# Shaping a minibinder for an actinomycete carrier domain

A serine stands at the start of a helix, between an aspartate and a methionine, on our target, a carrier domain-containing protein from Actinomycetes. Facing it is a 90-residue minibinder. Every structure and binding outcome here comes from computation, not experiment.

Target: MTTATTRPDPDFEQLLVGVLPRLAGSAPLDPALDLKEAGLDSMATIELLVRLEDTYEVEFPEETLTAATFATPAALWSVLNAQRAANR

Starting binder: SKEILEEDRKRIEEILEKAAKGEEPLTEEELEFLDNAAKKFPEDIDEIISVFILLMGSLKVHPERREKRAELIKEIVEELKEALDEFFKQ

A model of the two together, with the target as the first chain:
Amino acid sequence: MTTATTRPDPDFEQLLVGVLPRLAGSAPLDPALDLKEAGLDSMATIELLVRLEDTYEVEFPEETLTAATFATPAALWSVLNAQRAANR
Amino acid sequence: SKEILEEDRKRIEEILEKAAKGEEPLTEEELEFLDNAAKKFPEDIDEIISVFILLMGSLKVHPERREKRAELIKEIVEELKEALDEFFKQ
Repeated sequence: MTTATTRPDPDFEQLLVGVLPRLAGSAPLDPALDLKEAGLDSMATIELLVRLEDTYEVEFPEETLTAATFATPAALWSVLNAQRAANR
Repeated sequence: SKEILEEDRKRIEEILEKAAKGEEPLTEEELEFLDNAAKKFPEDIDEIISVFILLMGSLKVHPERREKRAELIKEIVEELKEALDEFFKQ
């Protein structure tokens, strides 16, 4: 099975592990993992956002800065990937 | 009880007014205070504070985004003030 850009990059999962040490050794991550239950607090969310924007050279639109965006790896990757596609 | 949280409310509202003015970025201490205080409130208020922290924290890294976010910041400040007012009336 092939997917175009819907699968998270390995770099993306490493960024998540970087702000959530509990996830160390858990790759590949469950796309539906509840990030708040995994320990993603507000301060870690700021750090994750900054690292994602820097690494992927995008700016998340302000309307995407919601609790839903950061709920799971799949939700976050989907929003991020949409910004990458828009930058083409 | 709500009496204990009233001191937190006063500090939160001072920080919200600073953010709405937009003359200087919030400090790390202010963001950490908000993060800790949010945990003491019901989930709906906690979530509004968490979004506010995200917006203001990212502005510390990218202060050039302040102008385009000013309307959203004011909207969230008003939303949070209303939620706090409702919480303390009950």

All substitutions are in the binder, and each mutant is built on and compared with the baseline, the best design so far.

## D46E and L54I

In binder helix 3, D46 has no steady partner, while L54 nestles among target T45, I46, L49, L65 and F70. Does the D46E, L54I mutant outperform the baseline?

No, it is predicted to underperform. E46 forms a salt bridge with target K36, but I54 keeps only T45 and I46, and its binder neighbours I53 and L55 lose packing. Either substitution could be responsible.

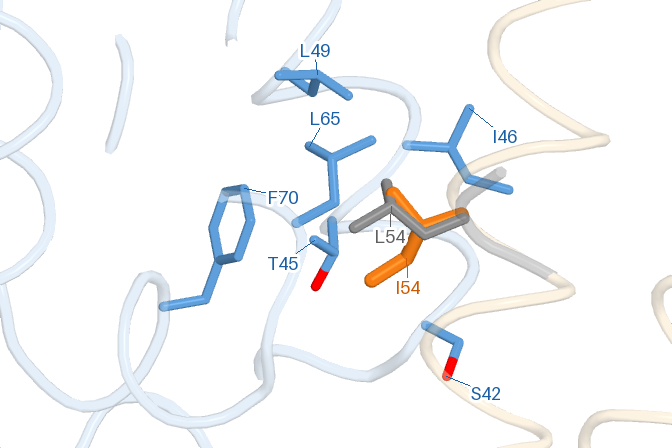
L54I, old side chain gray and new orange, with target S42, T45, I46, L49, L65 and F70 in blue. Here and below, any dashes link polar atoms that lie close in one sampled model; the text counts only contacts that most of the models share.

## G57I

Binder G57, in helix 3, grazes target I46. True or false: G57I changes binding very little.

False; predicted binding deteriorates sharply. The mutant cannot be placed reliably on the target, so we can only suspect that isoleucine needs more room than this spot offers.

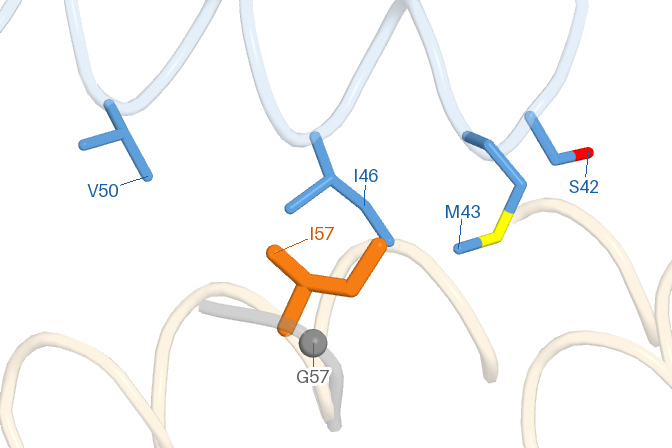
G57I with target S42, M43, I46 and V50.

## I53V

Binder I53, a turn earlier, rests against target S42 and I46. Is the I53V mutant going to bind worse?

Yes, far worse in the prediction. V53 keeps S42 but misses I46, and a new salt bridge from binder R69 to target E59 does not compensate. The shorter side chain may leave a gap.

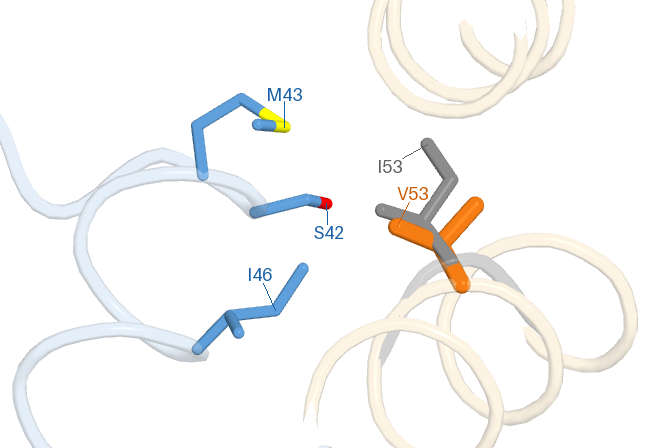
I53V with target S42, M43 and I46.

## V51M

Binder V51, in helix 3, leans on T66 in a target loop. How does the V51M mutant compare with the baseline?

It is predicted to bind much more weakly. M51 leaves T66 and only brushes target L65, suggesting that a compact side chain fits this loop better than a long, flexible one.

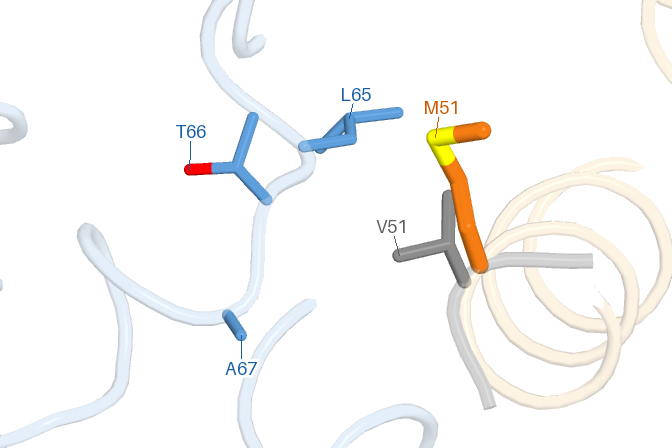
V51M with target L65, T66 and A67.

## S50E and V51A

In binder helix 3, S50 hydrogen-bonds to target S42, and V51 meets target T66. Does combining S50E and V51A beat the baseline?

No, computed binding is far poorer, and no trustworthy arrangement emerges. Glutamate may crowd the target serine, or alanine may be too small for the loop; this pair cannot tell us which.

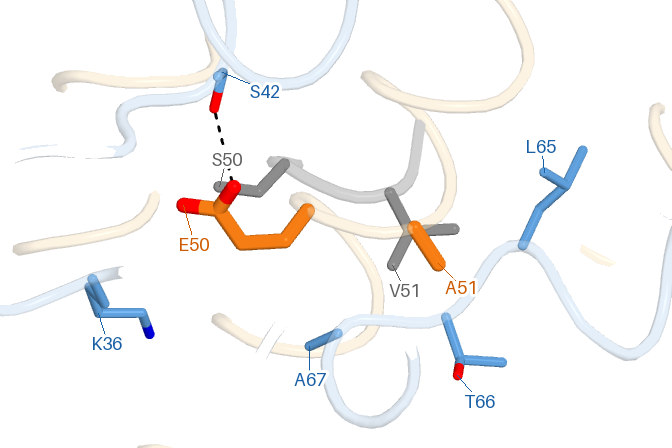
S50E and V51A with target K36, S42, L65, T66 and A67.

## K68N

Binder K68, in helix 4, forms a salt bridge with target E59. True or false: K68N makes little difference.

False; modelled binding falls steeply. N68 finds no steady partner, probably because it is short and uncharged. Binder R69 picks up target E59, but S50 loses its hydrogen bond to target S42, and L55 leaves target L65.

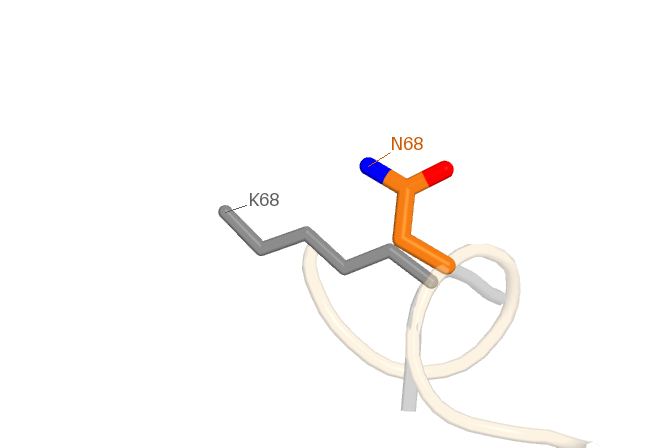
K68N, with no target residue close enough to be drawn.

## S58F

Binder S58, in helix 3, lightly touches target I46 and L49. Will the S58F mutant bind worse?

Yes, it is expected to bind far worse. F58 lies against target V50, E53 and D54, and the binder sits differently. The ring is probably too large for the original arrangement.

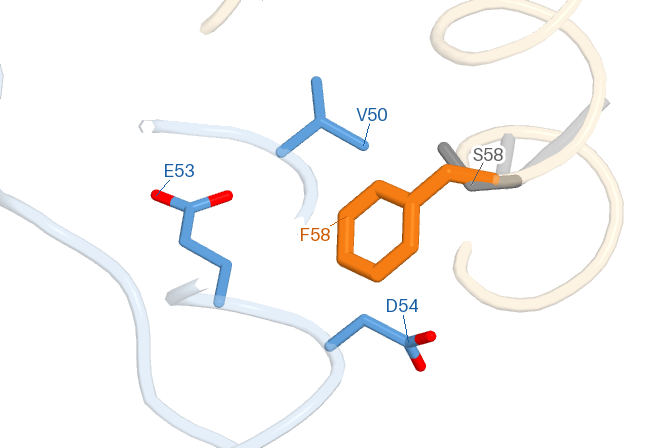
S58F with target V50, E53 and D54.

## S58T

S58T adds just a methyl group to that same serine beside target I46 and L49. How does this mutant compare with the baseline?

It is predicted to bind more tightly and becomes the baseline. T58 settles against target L49, plausibly filling a small hydrophobic gap. Elsewhere, binder E32 gains contact with target M43, and R69 forms a salt bridge with target E62.

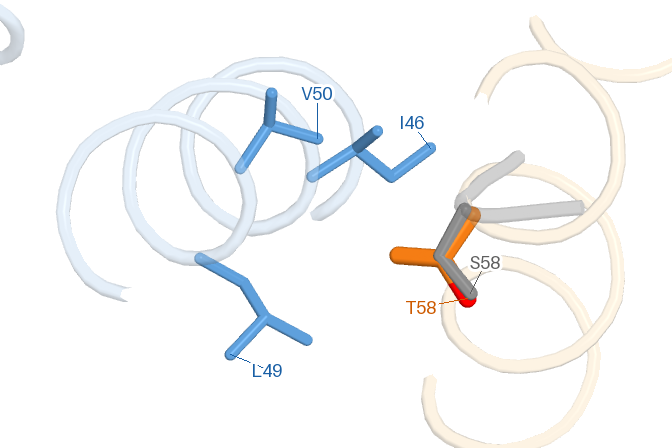
S58T with target I46, L49 and V50.

## S50T and L54W

Binder S50 hydrogen-bonds to target S42, while L54 occupies the largely hydrophobic patch beside it. Does the S50T, L54W mutant outperform the baseline?

No, its predicted binding is far weaker. T50 only skims S42, and binder D46 loses a salt bridge with target K36. W54 keeps target T45, L65 and F70 but trades I46 and L49 for S42 and T66. The missing hydrogen bond, the bulky ring or both may be responsible.

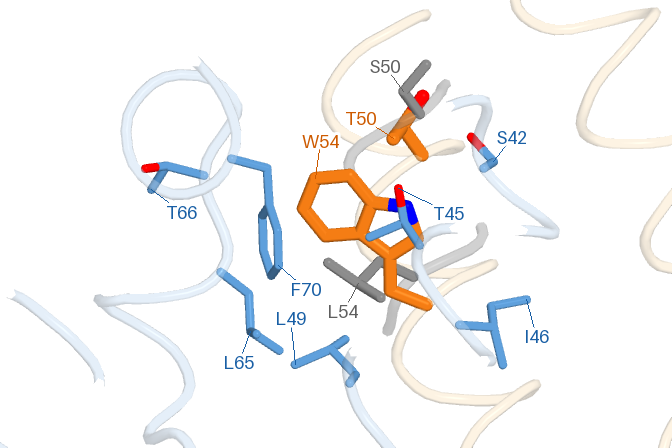
S50T and L54W with target S42, T45, I46, L49, L65, T66 and F70.

## L31Y

Binder L31, in helix 2, lies against target M43. True or false: L31Y hardly changes binding.

False; computed binding deteriorates greatly. Y31 still meets M43, although binder E32 no longer does. The contacts do not explain so large a drop.

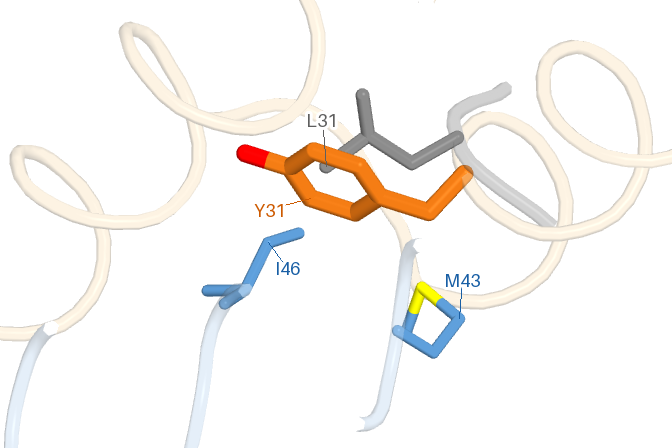
L31Y with target M43 and I46.

## L55K

Binder L55, in helix 3, makes hydrophobic contact with target L65. Is the L55K mutant going to bind worse?

No, it is predicted to bind better, and L55K joins the baseline. K55 retains L65 while adding a salt bridge to target E62 and a hydrogen bond to that residue's backbone. Lysine seems suited to this boundary, offering a hydrocarbon stem to the leucine and a charged tip to the acid.

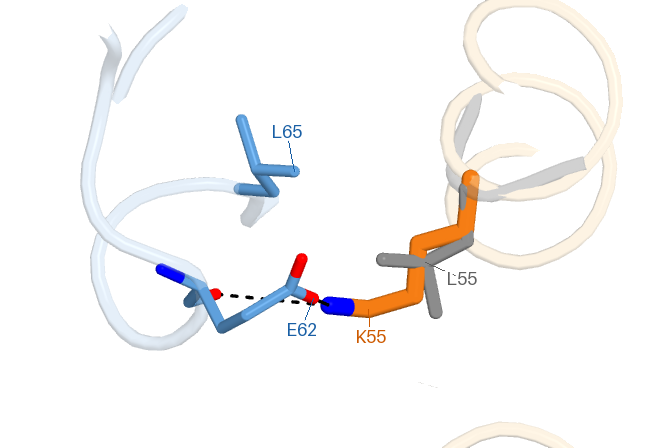
L55K with target E62 and L65.

## L54I

Binder L54 still touches target T45, I46, L49, L65 and F70. How does L54I, on its own, compare with the baseline?

Its modelled binding is about the same, so the baseline keeps leucine. I54 touches only target S42 and T45, and binder D35 loses a hydrogen bond to S42. New contacts may offset this: binder V51 with target A67, K55 with target E62, and R69 with target E59.

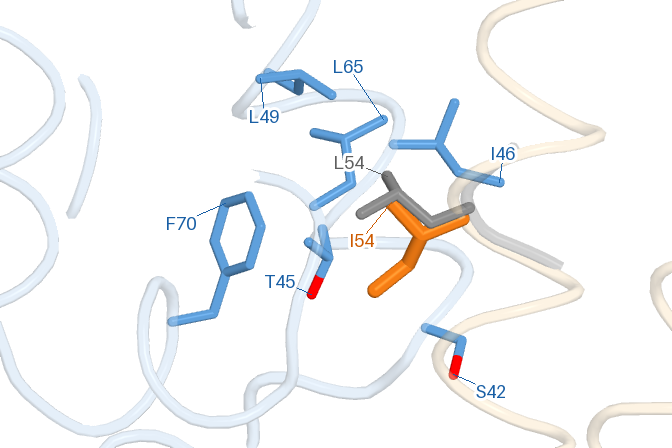
L54I with target S42, T45, I46, L49, L65 and F70.

## K68V

Binder K68 still pairs with target E59. Does the K68V mutant improve on the baseline?

No, it falls far short in the prediction. V68 makes no lasting target contact. With polar asparagine and hydrophobic valine both faring poorly, the position appears to need lysine's reach and positive charge.

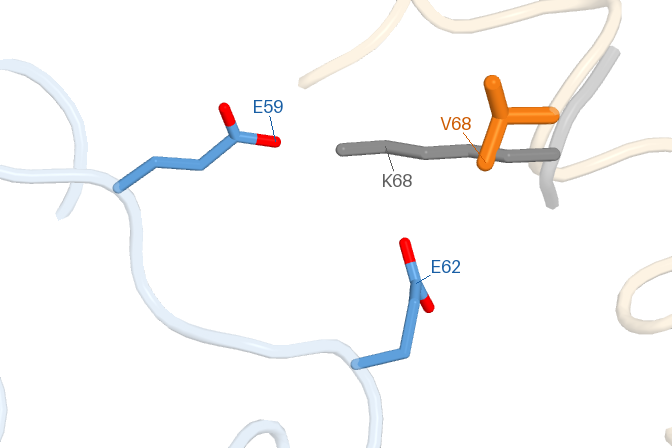
K68V with target E59 and E62.

## D35S and R69K

Binder D35, in helix 2, hydrogen-bonds to the side chain and backbone of target S42 and touches M43, close to the like-charged D41. Binder R69, in helix 4, pairs with target E62. True or false: D35S with R69K changes little.

False; predicted binding is much worse. K69 keeps the salt bridge, but S35 scarcely reaches the target, and binder L54 and K55 lose packing. Gains elsewhere, including a bridge from binder K39 to target D41, do not compensate. Neither substitution is isolated here.

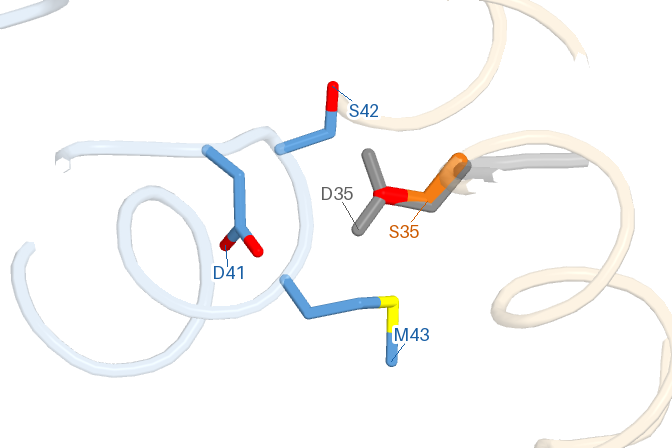
D35S with target D41, S42 and M43.

## R65K

Binder R65, in helix 4, forms salt bridges with target E53 and E59. Will the R65K mutant bind worse?

Yes, it is expected to. K65 keeps only E59, and binder K68 loses its own bridge there, although binder H62 gains a hydrogen bond to target E53. Arginine's longer, forked side chain probably spans the acids as lysine cannot.

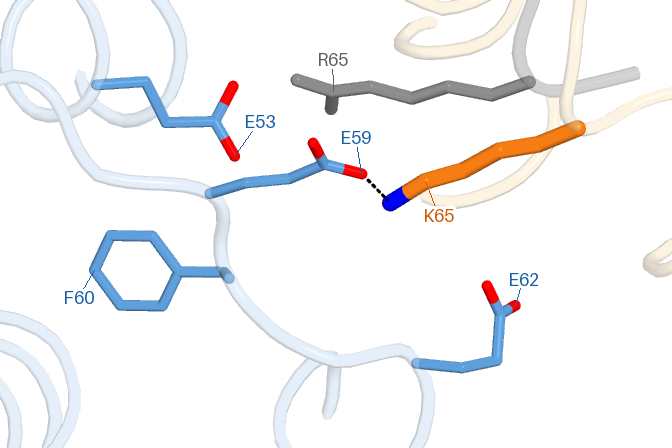
R65K with target E53, E59, F60 and E62.

## D35A

D35A removes the binder carboxylate lying beside target D41, S42 and M43. How does this mutant bind relative to the baseline?

Much more weakly, by prediction. A35 has no steady contact, binder V51 and L54 lose packing, and binder E64 approaches the like-charged target E59. Aspartate's fit at the start of the target helix apparently outweighs any repulsion from D41.

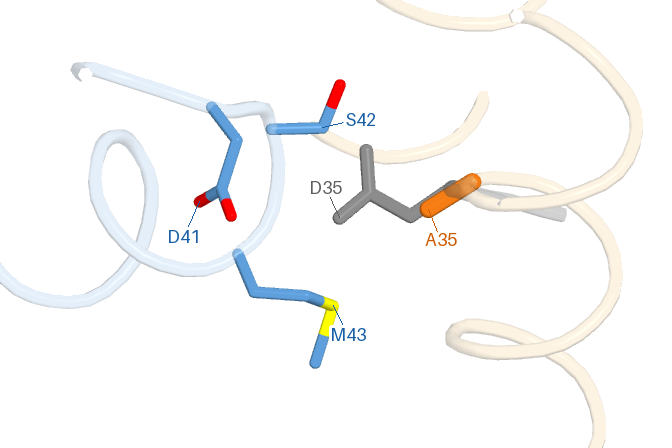
D35A with target D41, S42 and M43.

## S50Q

S50Q lengthens the binder side chain that hydrogen-bonds to target S42 from helix 3. Does this mutant outperform the baseline?

No, it is predicted to underperform. Q50 makes only glancing contact with S42. Glutamine can form hydrogen bonds, but the spacing here seems to suit the shorter serine.

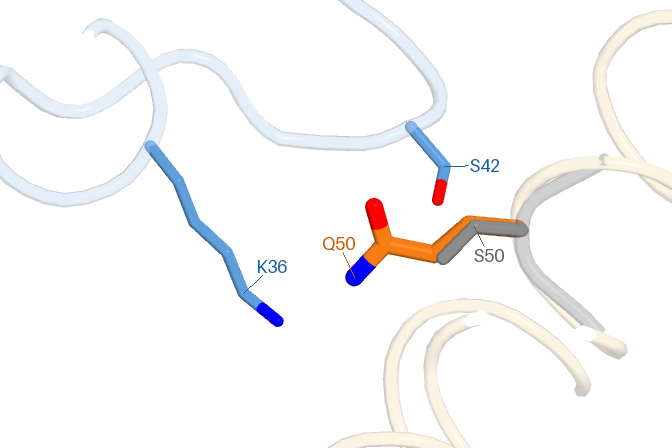
S50Q with target K36 and S42.

## L54I and L72A

Binder L54 sits in the target's hydrophobic patch, while L72, in helix 4, rests on target E62. True or false: L54I with L72A leaves binding nearly unchanged.

False; predicted binding improves, and both substitutions are kept. I54 again touches target S42 and T45, and binder D35 again loses a hydrogen bond to S42. A72 still meets E62, while binder R69 gains a salt bridge to target E59 and a hydrogen bond to the backbone of target F60.

Since L54I alone changes little on this baseline, L72A probably supplies the gain, at least alongside I54. Alanine may let R69 approach the target loop more closely.

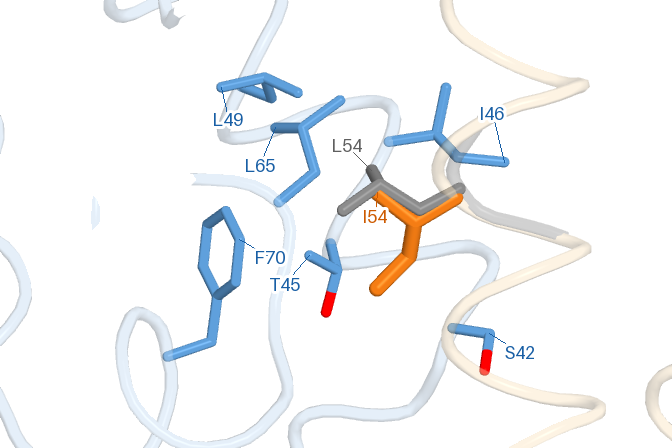
L54I with target S42, T45, I46, L49, L65 and F70.

## What this target asks of a binder

The best design carries L54I, L55K, S58T and L72A. It is predicted to bind far better than the starting binder, with a confidently modelled interface.

Final binder: SKEILEEDRKRIEEILEKAAKGEEPLTEEELEFLDNAAKKFPEDIDEIISVFIIKMGTLKVHPERREKRAEAIKEIVEELKEALDEFFKQ

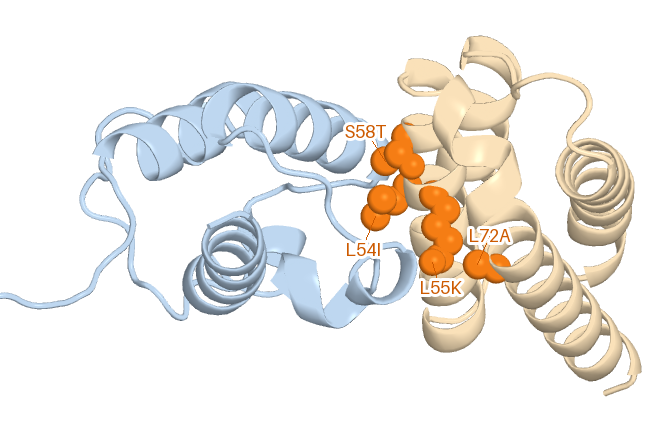
The final complex, with the target pale blue, the binder pale orange and the substituted side chains as orange spheres.

Around target S42 and M43, the predictions favor a close fit from binder L31, D35, S50 and I53. Along helix 3, they favor modest side chains: valine at 51, leucine or isoleucine at 54, glycine at 57 and threonine at 58. Opposite the target's acidic E53, E59 and E62, they favor long, positive side chains, supplied by binder K55, R65, K68 and R69, with a small alanine nearby at 72.

They argue against added bulk at binder positions 31, 50, 51 and 57, an aromatic ring at 58, shorter side chains at 35, 53 and 65, and loss of the charge at 68.